Side-chain replacements in a nanobody directed at EIIBCA-Man

The target is EIIBCA-Man from the Terrabacteria group, possibly a single domain of it.

Target sequence: MNIVGITSCTCGIAHTYMAREKLLETGEKFGWSVKIETQGSGGVEFALTDEDINAADCVLIASDVAVSGTERFKGKPMVKVPVATAIKSPEHLLRKIEEKLGAMKK

Starting nanobody, numbered sequentially like the target: QVQLQESGGGLVQAGGSLRLSCAASGNDISNYPTGWYRQAPGKERELVASIILGVIISYADSVKGRFTISRDNAKNTVYLQMNSLKPEDTAVYYCAAAQYWYPDYDALPESDVDYWGQGTQVTVSS

Structure prediction before any mutation:
């Protein structure tokens, strides 16, 4: 599966990066393409490209705050979870996403 | 950014049928959780039916077997077919949509709704 996402947290930049790393590690374990942009008080890092977004099956917003630039994701299914879900349960999260998107393809 | 417009409400005798339509504009809603809420006078607004990702459907127990939610993605439209109508079904019916779906539930909670229609009155006379 191809996933693009955003992580963002006001609790501190460490949670934002940790959520990104957990999602990337889990994606690699599953053999998926996962690309995660971070949005913090210092700005946007690891920005998603138009090519990344166009190829995506789903957009994952792992955030405790409003994120910017969601107009880029027009026409893509968007799933939202708290940052803590991506940190604590990344495999369950990605498997649940796969399960529900698999239902669409019928 | 998304606007929802309901149609198809009206007055109908008990046992009759109506089909509600909700036309969306401003964005393609084929990937948005969508559904129908209703509010009877003096009551809380309640979820009647929802559809997530075009295939995950939930109904309120009170309408199960009588109502059917469906979509026409080419027309960007959500429908509610209401059969065997009862006076208790009398309410204003609202189309609802959300930008996001959430992995751990199969319905559309009111707190997650981002876009509401203006509502259409359904009145079922005995």
């Amino acid at each position: 599966m191809n996933i693009v996402g955003i992580t963002s947290c006001t609790c501190g930049i460490a949670h934002t990066y940790m959520a990104r790393e957990k999602l990337l590690e889990t994606g690699e374990k599953f053999g998926w393409s996962v690309k995660i942009e971070t949005q913090g008080s210092g700005g946007v890092e690891f920005a998603l490209t138009d090519e990344d977004i166009n190829a995506a099956d789903c957009v994952l917003i792992a955030s405790d705050v409003a994120v910017s630039g969601t107009e880029r994701f027009k026409g893509k299914p968007m799933v939202k979870v708290p940052v803590a879900t991506a940190i604590k349960s990344p495999e369950h999260l990605l498997r649940k996403i796969e399960e529900k998107l698999g239902a669409m393809k019928k | 950014q998304v606007q929802l417009q309901e149609s198809g409400g009206g007055l109908v005798q008990a046992g009759g049928s109506l089909r509600l339509s909700c036309a969306a504009s401003g964005n393609d809603i084929s990937n948005y959780p969508t559904g129908w809420y209703r509010q009877a006078p003096g009551k809380e607004r309640e979820l009647v039916a929802s559809i997530i990702l075009g295939v995950i459907i939930s109904y309120a127990d009170s309408v199960k077997g009588r109502f059917t939610i469906s979509r026409d993605n080419a027309k960007n439209t959500v429908y509610l077919q209401m059969n065997s109508l009862k006076p208790e079904d009398t309410a204003v019916y609202y189309c609802a949509a959300a930008q996001y779906w959430y992995p751990d539930y199969d319905a559309l909670p009111e707190s997650d709704v981002d876009y509401w229609g203006q509502g259409t009155q359904v009145t079922v006379s005995s």

All structures and binding outcomes here are predicted by computation, not measured.

1. The first step applies I57T+W101M+Y105D to the starting design. In CDR3, W101 touches target V79, I97, K100 and L101, and Y105 forms a backbone hydrogen bond to target K100; I57, in CDR2, has no steady contact. This form is predicted to grip the target more tightly and becomes the template, the design on which subsequent replacements are made. M101 lies against target P77 and V79 and retains tryptophan's backbone pairing with M78 and K80. D105 keeps its bond and T57 stays uninvolved. Flexible methionine may fit better, but no single replacement can be credited here.

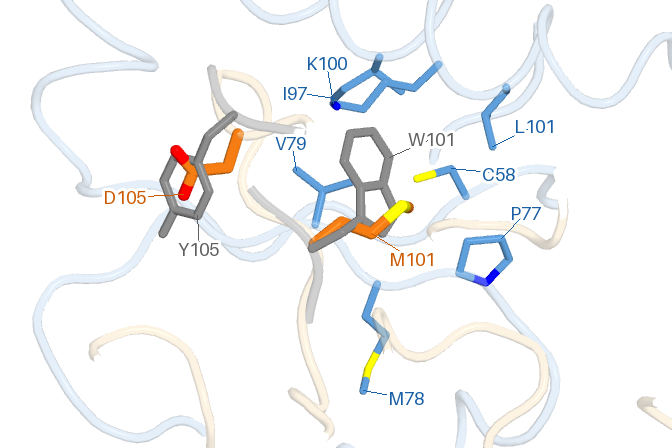
W101M and Y105D near target P77, M78, V79 and K100, with old side chains gray, new ones orange and target residues blue. These views use one predicted model apiece and draw its polar contacts as dashes; the discussion ignores those that don't recur across predictions.

2. Y102W enlarges a CDR3 aromatic residue that rests against target K80. Carrying Y102W, the binder is predicted to bind worse than the template. Tryptophan meets the same lysine and finds no further partner, so its bulk seems to add nothing, although the contacts do not explain the loss.

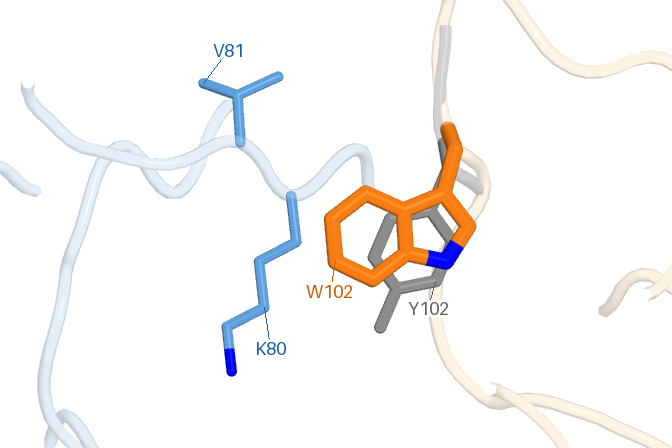
Y102W beside target K80 and V81.

3. N31M replaces a CDR1 asparagine that hydrogen-bonds to the backbone of target G75 and touches K76 and P77. The N31M complex is predicted to be about as tight as the template's. The binder shifts, bringing M31 against target T70, M78 and K80, while CDR2 trades contacts at A103 and M104 for others along P77 to V79. Gains and losses apparently balance, and the template is unchanged.

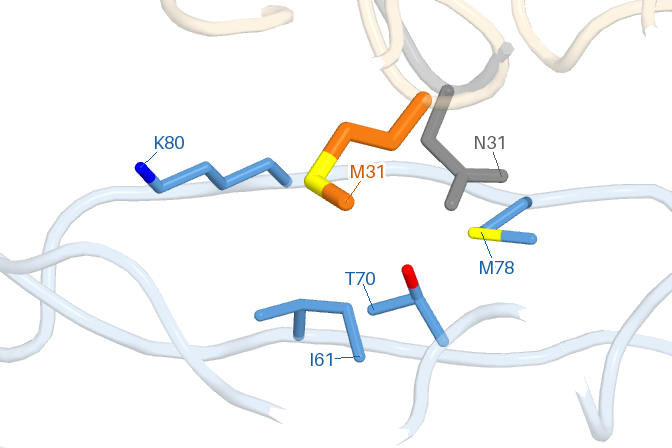
N31M near target T70, M78 and K80, with the old binder laid onto the new pose.

4. V55Y+M101W+S111E alters a CDR2 valine touching target A103, the methionine against target P77 and V79, and a CDR3 serine with no steady contact. With these replacements, the modelled binder appears to bind less tightly. In a shifted pose, W101 reaches target V79, K96, I97 and K100 but loses the backbone pairing with M78. Y55 only grazes target P77, E111 stays uninvolved, and binder N31 leaves its loop contacts. The displacement may be responsible, but this step cannot assign it to one replacement.

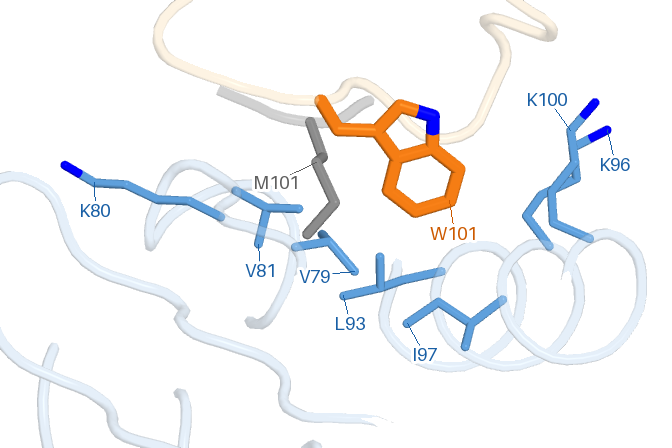
M101W near target V79, K96, I97 and K100, with the old binder laid onto the new pose.

5. Y100F removes the hydroxyl from a CDR3 tyrosine lying against target M78 and K80. The Y100F form is predicted to grip the target about as tightly as the template. Phenylalanine keeps the same partners, suggesting that the ring does the work and the hydroxyl is dispensable. The template retains tyrosine.

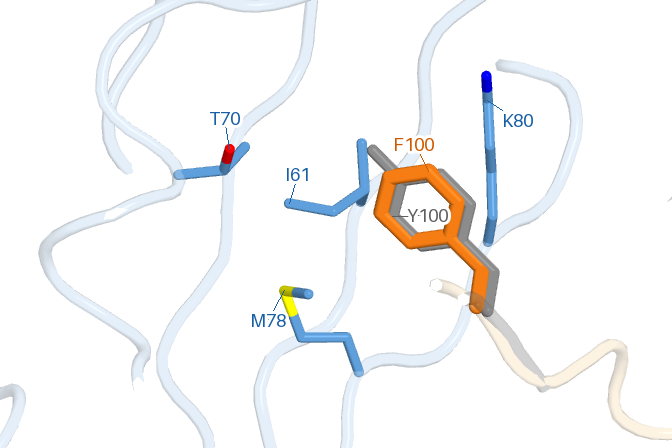
Y100F beside target M78 and K80.

6. Q99W replaces a CDR3 glutamine that only brushes target M78. Carrying Q99W, the binder is expected to bind worse than the template. Tryptophan comes no closer to engaging M78, while binder N27 gains contact with target K74 and N31 loses K76. The large ring may disturb CDR1 without burying useful surface.

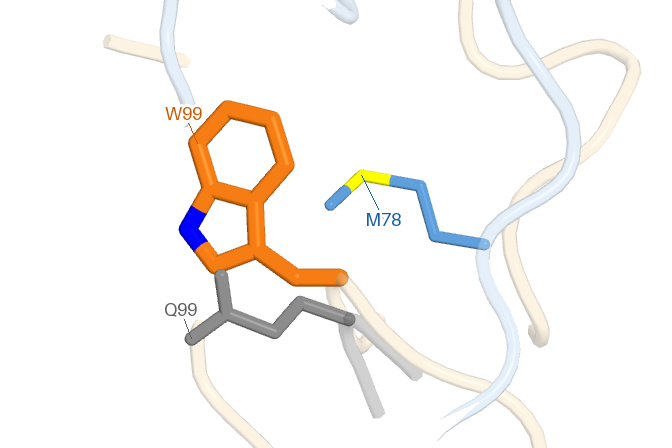
Q99W beside target M78.

7. M101D puts a charge in place of the methionine that covers target P77 and V79 and pairs with the backbone of M78 and K80. The M101D complex is predicted to be far weaker than the template's. Aspartate still touches V79 and hydrogen-bonds to the K80 backbone, but the M78 pairing disappears and the binder shifts, pulling N31 from its loop. Holding a carboxylate against this nonpolar surface probably costs more in lost hydration than its hydrogen bond repays.

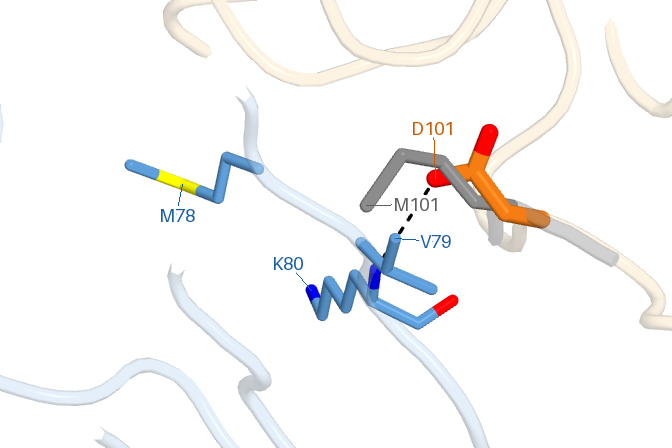
M101D near target M78, V79 and K80, with the old binder laid onto the new pose.

8. P103F replaces the CDR3 proline nestled against target V79, V81 and L93. With P103F, the modelled binder appears to bind far less tightly. Phenylalanine extends to target T85, H92 and K96 and keeps V81 and L93, but gives up V79. Wider contact is therefore no guarantee of improvement; the compact proline ring probably fits better and also holds the loop in shape.

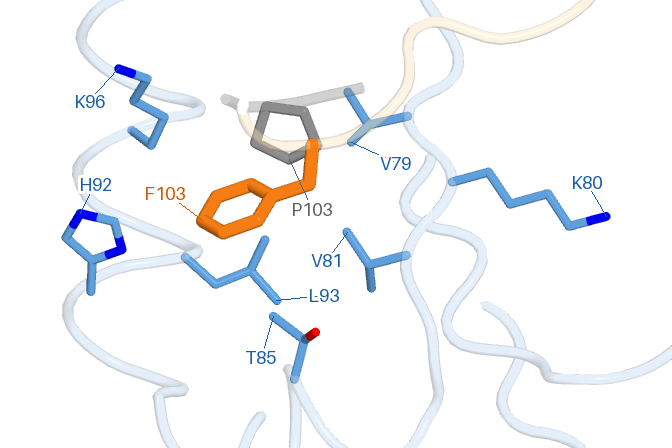
P103F among target V79, V81, T85, H92, L93 and K96.

9. I56V shortens a CDR2 isoleucine that touches K100 and A103 on the target helix. The I56V form is predicted to grip the target less tightly. Valine keeps A103 but no longer reaches K100. Although binder M101 picks up that lysine, V55, M101 and P103 each give up another contact. Isoleucine's extra carbon may help seat CDR2 against the hydrocarbon stem of the lysine.

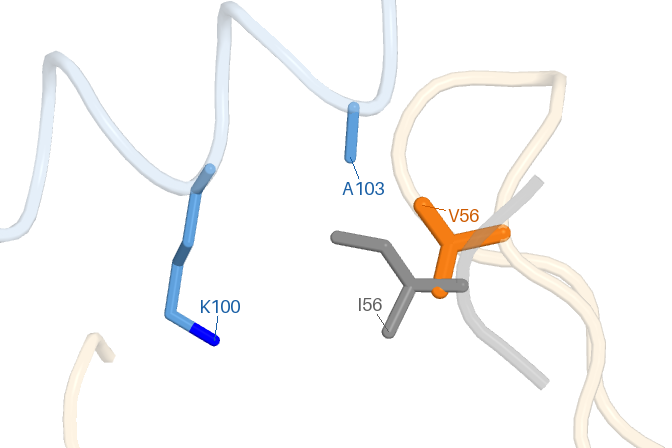
I56V beside target K100 and A103.

10. P103G removes the ring that contacts target V79, V81 and L93. Carrying P103G, the binder is predicted to bind far worse than the template. No reliable pose emerges, so new contacts cannot be described. Glycine offers no side chain to this nonpolar patch and frees a backbone that proline restrains, and either could explain the loss.

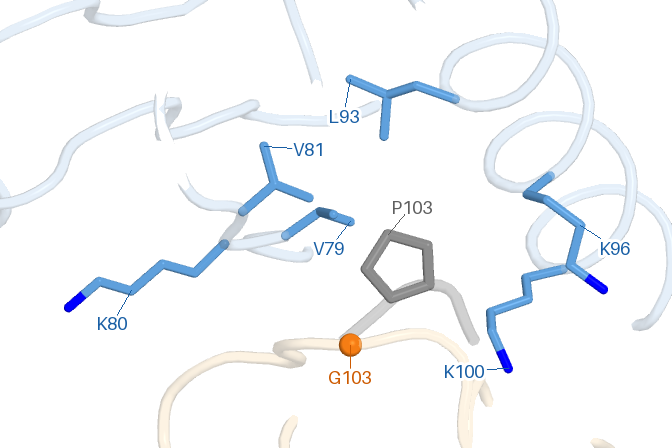
P103G near target V79, V81 and L93, with the variant laid onto the earlier design's pose.

11. M101S places a small polar residue where methionine covers target P77 and V79. The M101S complex is predicted to be weaker than the template's. Serine hydrogen-bonds to the backbone of target M78 and keeps the K80 pairing, but loses both nonpolar contacts. The binder shifts and N31 leaves its loop, as with aspartate. Polar bonds seem a poor substitute for hydrophobic cover here.

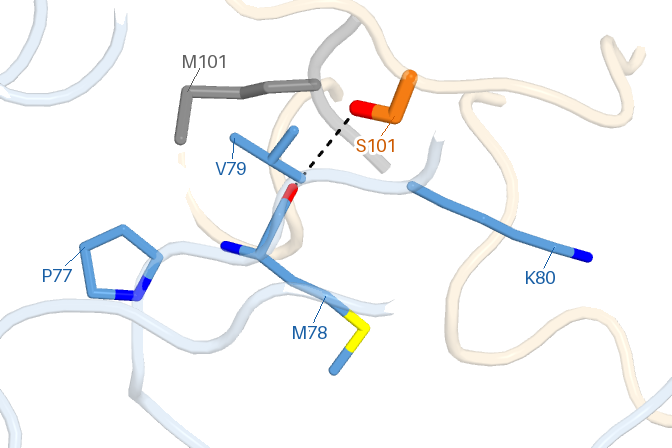
M101S near target P77, M78, V79 and K80.

12. P103E introduces an acid where proline meets target V79, V81 and L93. With P103E, the modelled binder appears to bind far less tightly. It cannot be placed on the target with confidence. Despite the nearby target lysines, glutamate is probably ill suited to these aliphatic residues, and it also lacks proline's rigidity.

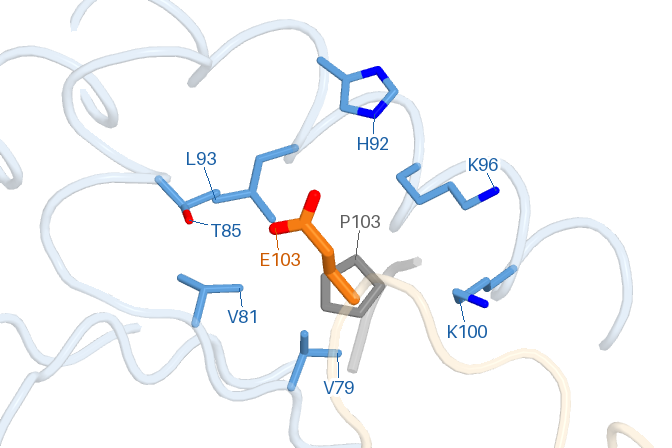
P103E near target V79, V81, L93, K96 and K100.

13. V55Y, now alone, enlarges the CDR2 valine that touches target A103. The V55Y form is predicted to grip the target more tightly and becomes the template. Tyrosine lies against target A103 and M104 and hydrogen-bonds to the K100 backbone, while binder P103 gains a backbone bond to K100 and I56 loses A103. The ring probably covers the end of the helix better than valine. The loss in step 4 thus seems to stem from the accompanying replacements or their combination with it.

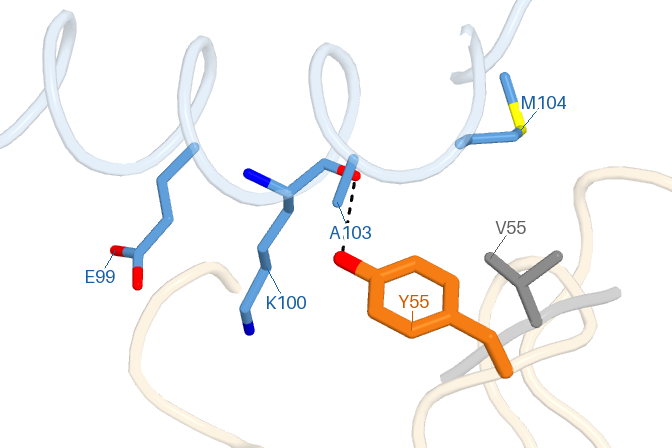
V55Y beside target K100, A103 and M104.

14. M101W restores the original tryptophan where methionine touches target V79 and pairs with the backbone of M78 and K80. Carrying M101W, the binder is expected to bind worse than the template. Tryptophan keeps these interactions and adds target I97 and K100, but binder P103 loses target L93 and D105 loses its backbone bond to K100. The rigid ring may crowd its CDR3 neighbours, which suggests that methionine contributed to the gain in step 1.

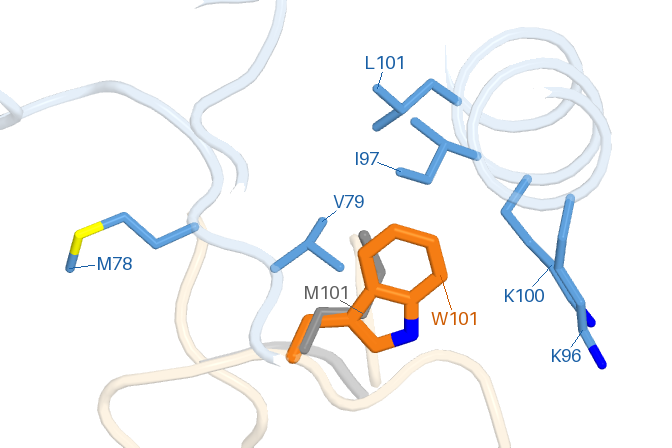
M101W among target M78, V79, I97 and K100.

15. L53F replaces a CDR2 leucine resting on target K100, L101 and M104. The L53F complex is predicted to be tighter than the template's, and this variant becomes the template. Phenylalanine keeps K100 and L101, binder M101 takes over M104, and binder D104 forms a salt bridge with target K96. Meanwhile, the binder loses the Y55 hydrogen bond, the P103 contact with target L93 and the D106 salt bridge to target K100. A flat ring may sit better on the helix, though these exchanges leave the cause uncertain.

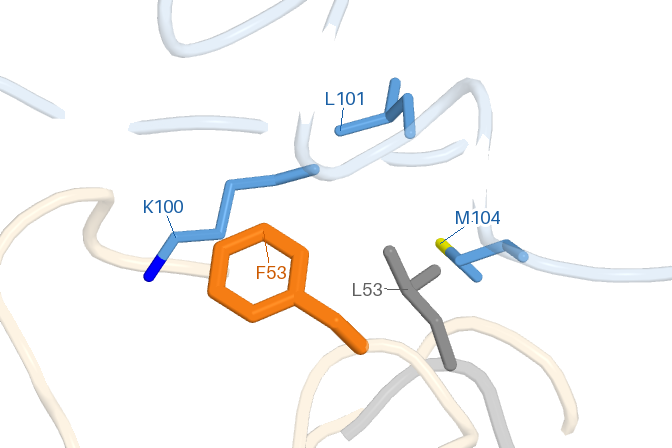
L53F beside target K100, L101 and M104.

16. P103R replaces a proline that now touches target V79, V81 and K96 and forms a backbone hydrogen bond to K100. With P103R, the modelled binder appears to bind far less tightly. No dependable pose is found. A long cation probably suits neither the valines nor the neighbouring lysines, and proline's restraint on the loop is again lost.

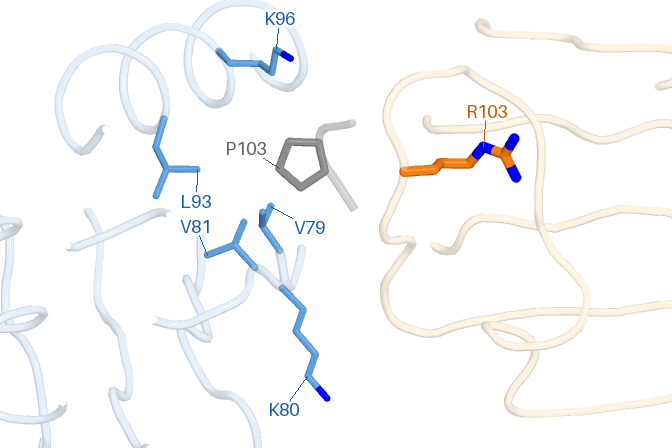
P103R near target V79, V81 and K96, with the variant laid onto the earlier design's pose.

17. Y102H puts a smaller, more polar ring in place of the tyrosine against target K80. The Y102H form is predicted to grip the target less tightly. Histidine still touches K80 and adds a hydrogen bond to its backbone. Binder D106 regains its salt bridge, but D104 loses its own and M101 loses target P77. Since tryptophan also fares worse, tyrosine may best match the lysine's side chain.

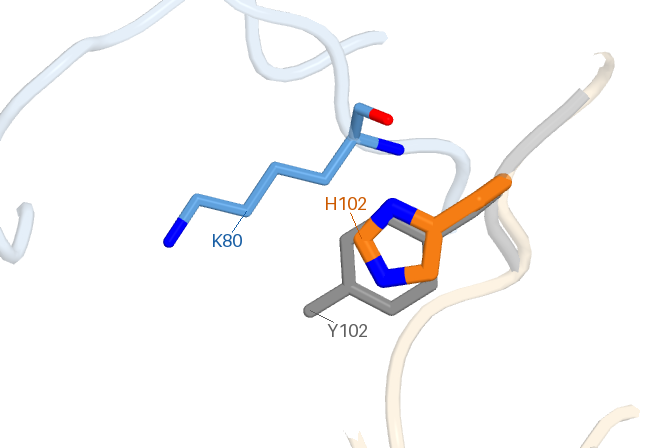
Y102H beside target K80.

The best design is the template from step 15, carrying L53F+V55Y+I57T+W101M+Y105D. It is predicted to bind far better than the starting nanobody, with a confidently modelled interface.

Final sequence: QVQLQESGGGLVQAGGSLRLSCAASGNDISNYPTGWYRQAPGKERELVASIIFGYITSYADSVKGRFTISRDNAKNTVYLQMNSLKPEDTAVYYCAAAQYMYPDDDALPESDVDYWGQGTQVTVSS

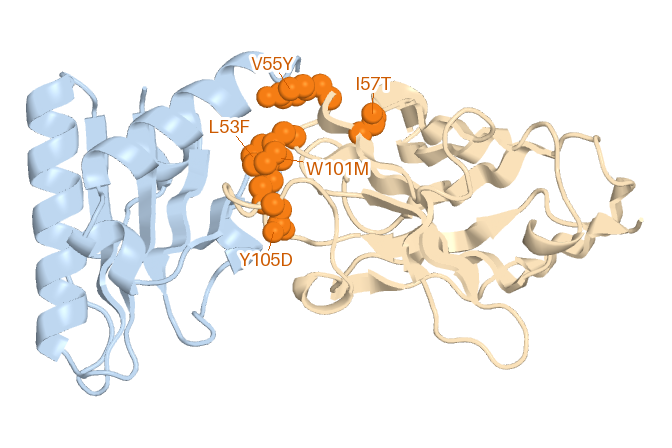
The whole final complex, with the target pale blue, the binder pale orange and side chains that differ from the start as orange spheres.

The predictions favor a binder whose CDR3 pairs backbone to backbone with the target strand at M78 and K80 while covering the adjacent nonpolar surface. Position 101 is best served by flexible, hydrophobic methionine against target P77, V79 and M104, and position 103 by proline against V79, V81 and K96. Aromatic rings flank the methionine: tyrosine or phenylalanine at 100, and tyrosine at 102. In CDR2, the predictions favor F53, Y55 and I56 along target K100 to M104. At the edges, binder N31 holds the target's G75 to P77 loop, though methionine is tolerated in a shifted pose, and binder D104 pairs with target K96.

The predictions disfavor every tested departure from proline at 103, small polar or acidic residues at 101, tryptophan at 99, 101 or 102, histidine at 102 and a shorter side chain at 56. Added bulk is favored at 53 and 55, against the target helix, but at none of the CDR3 positions where it is tried alone.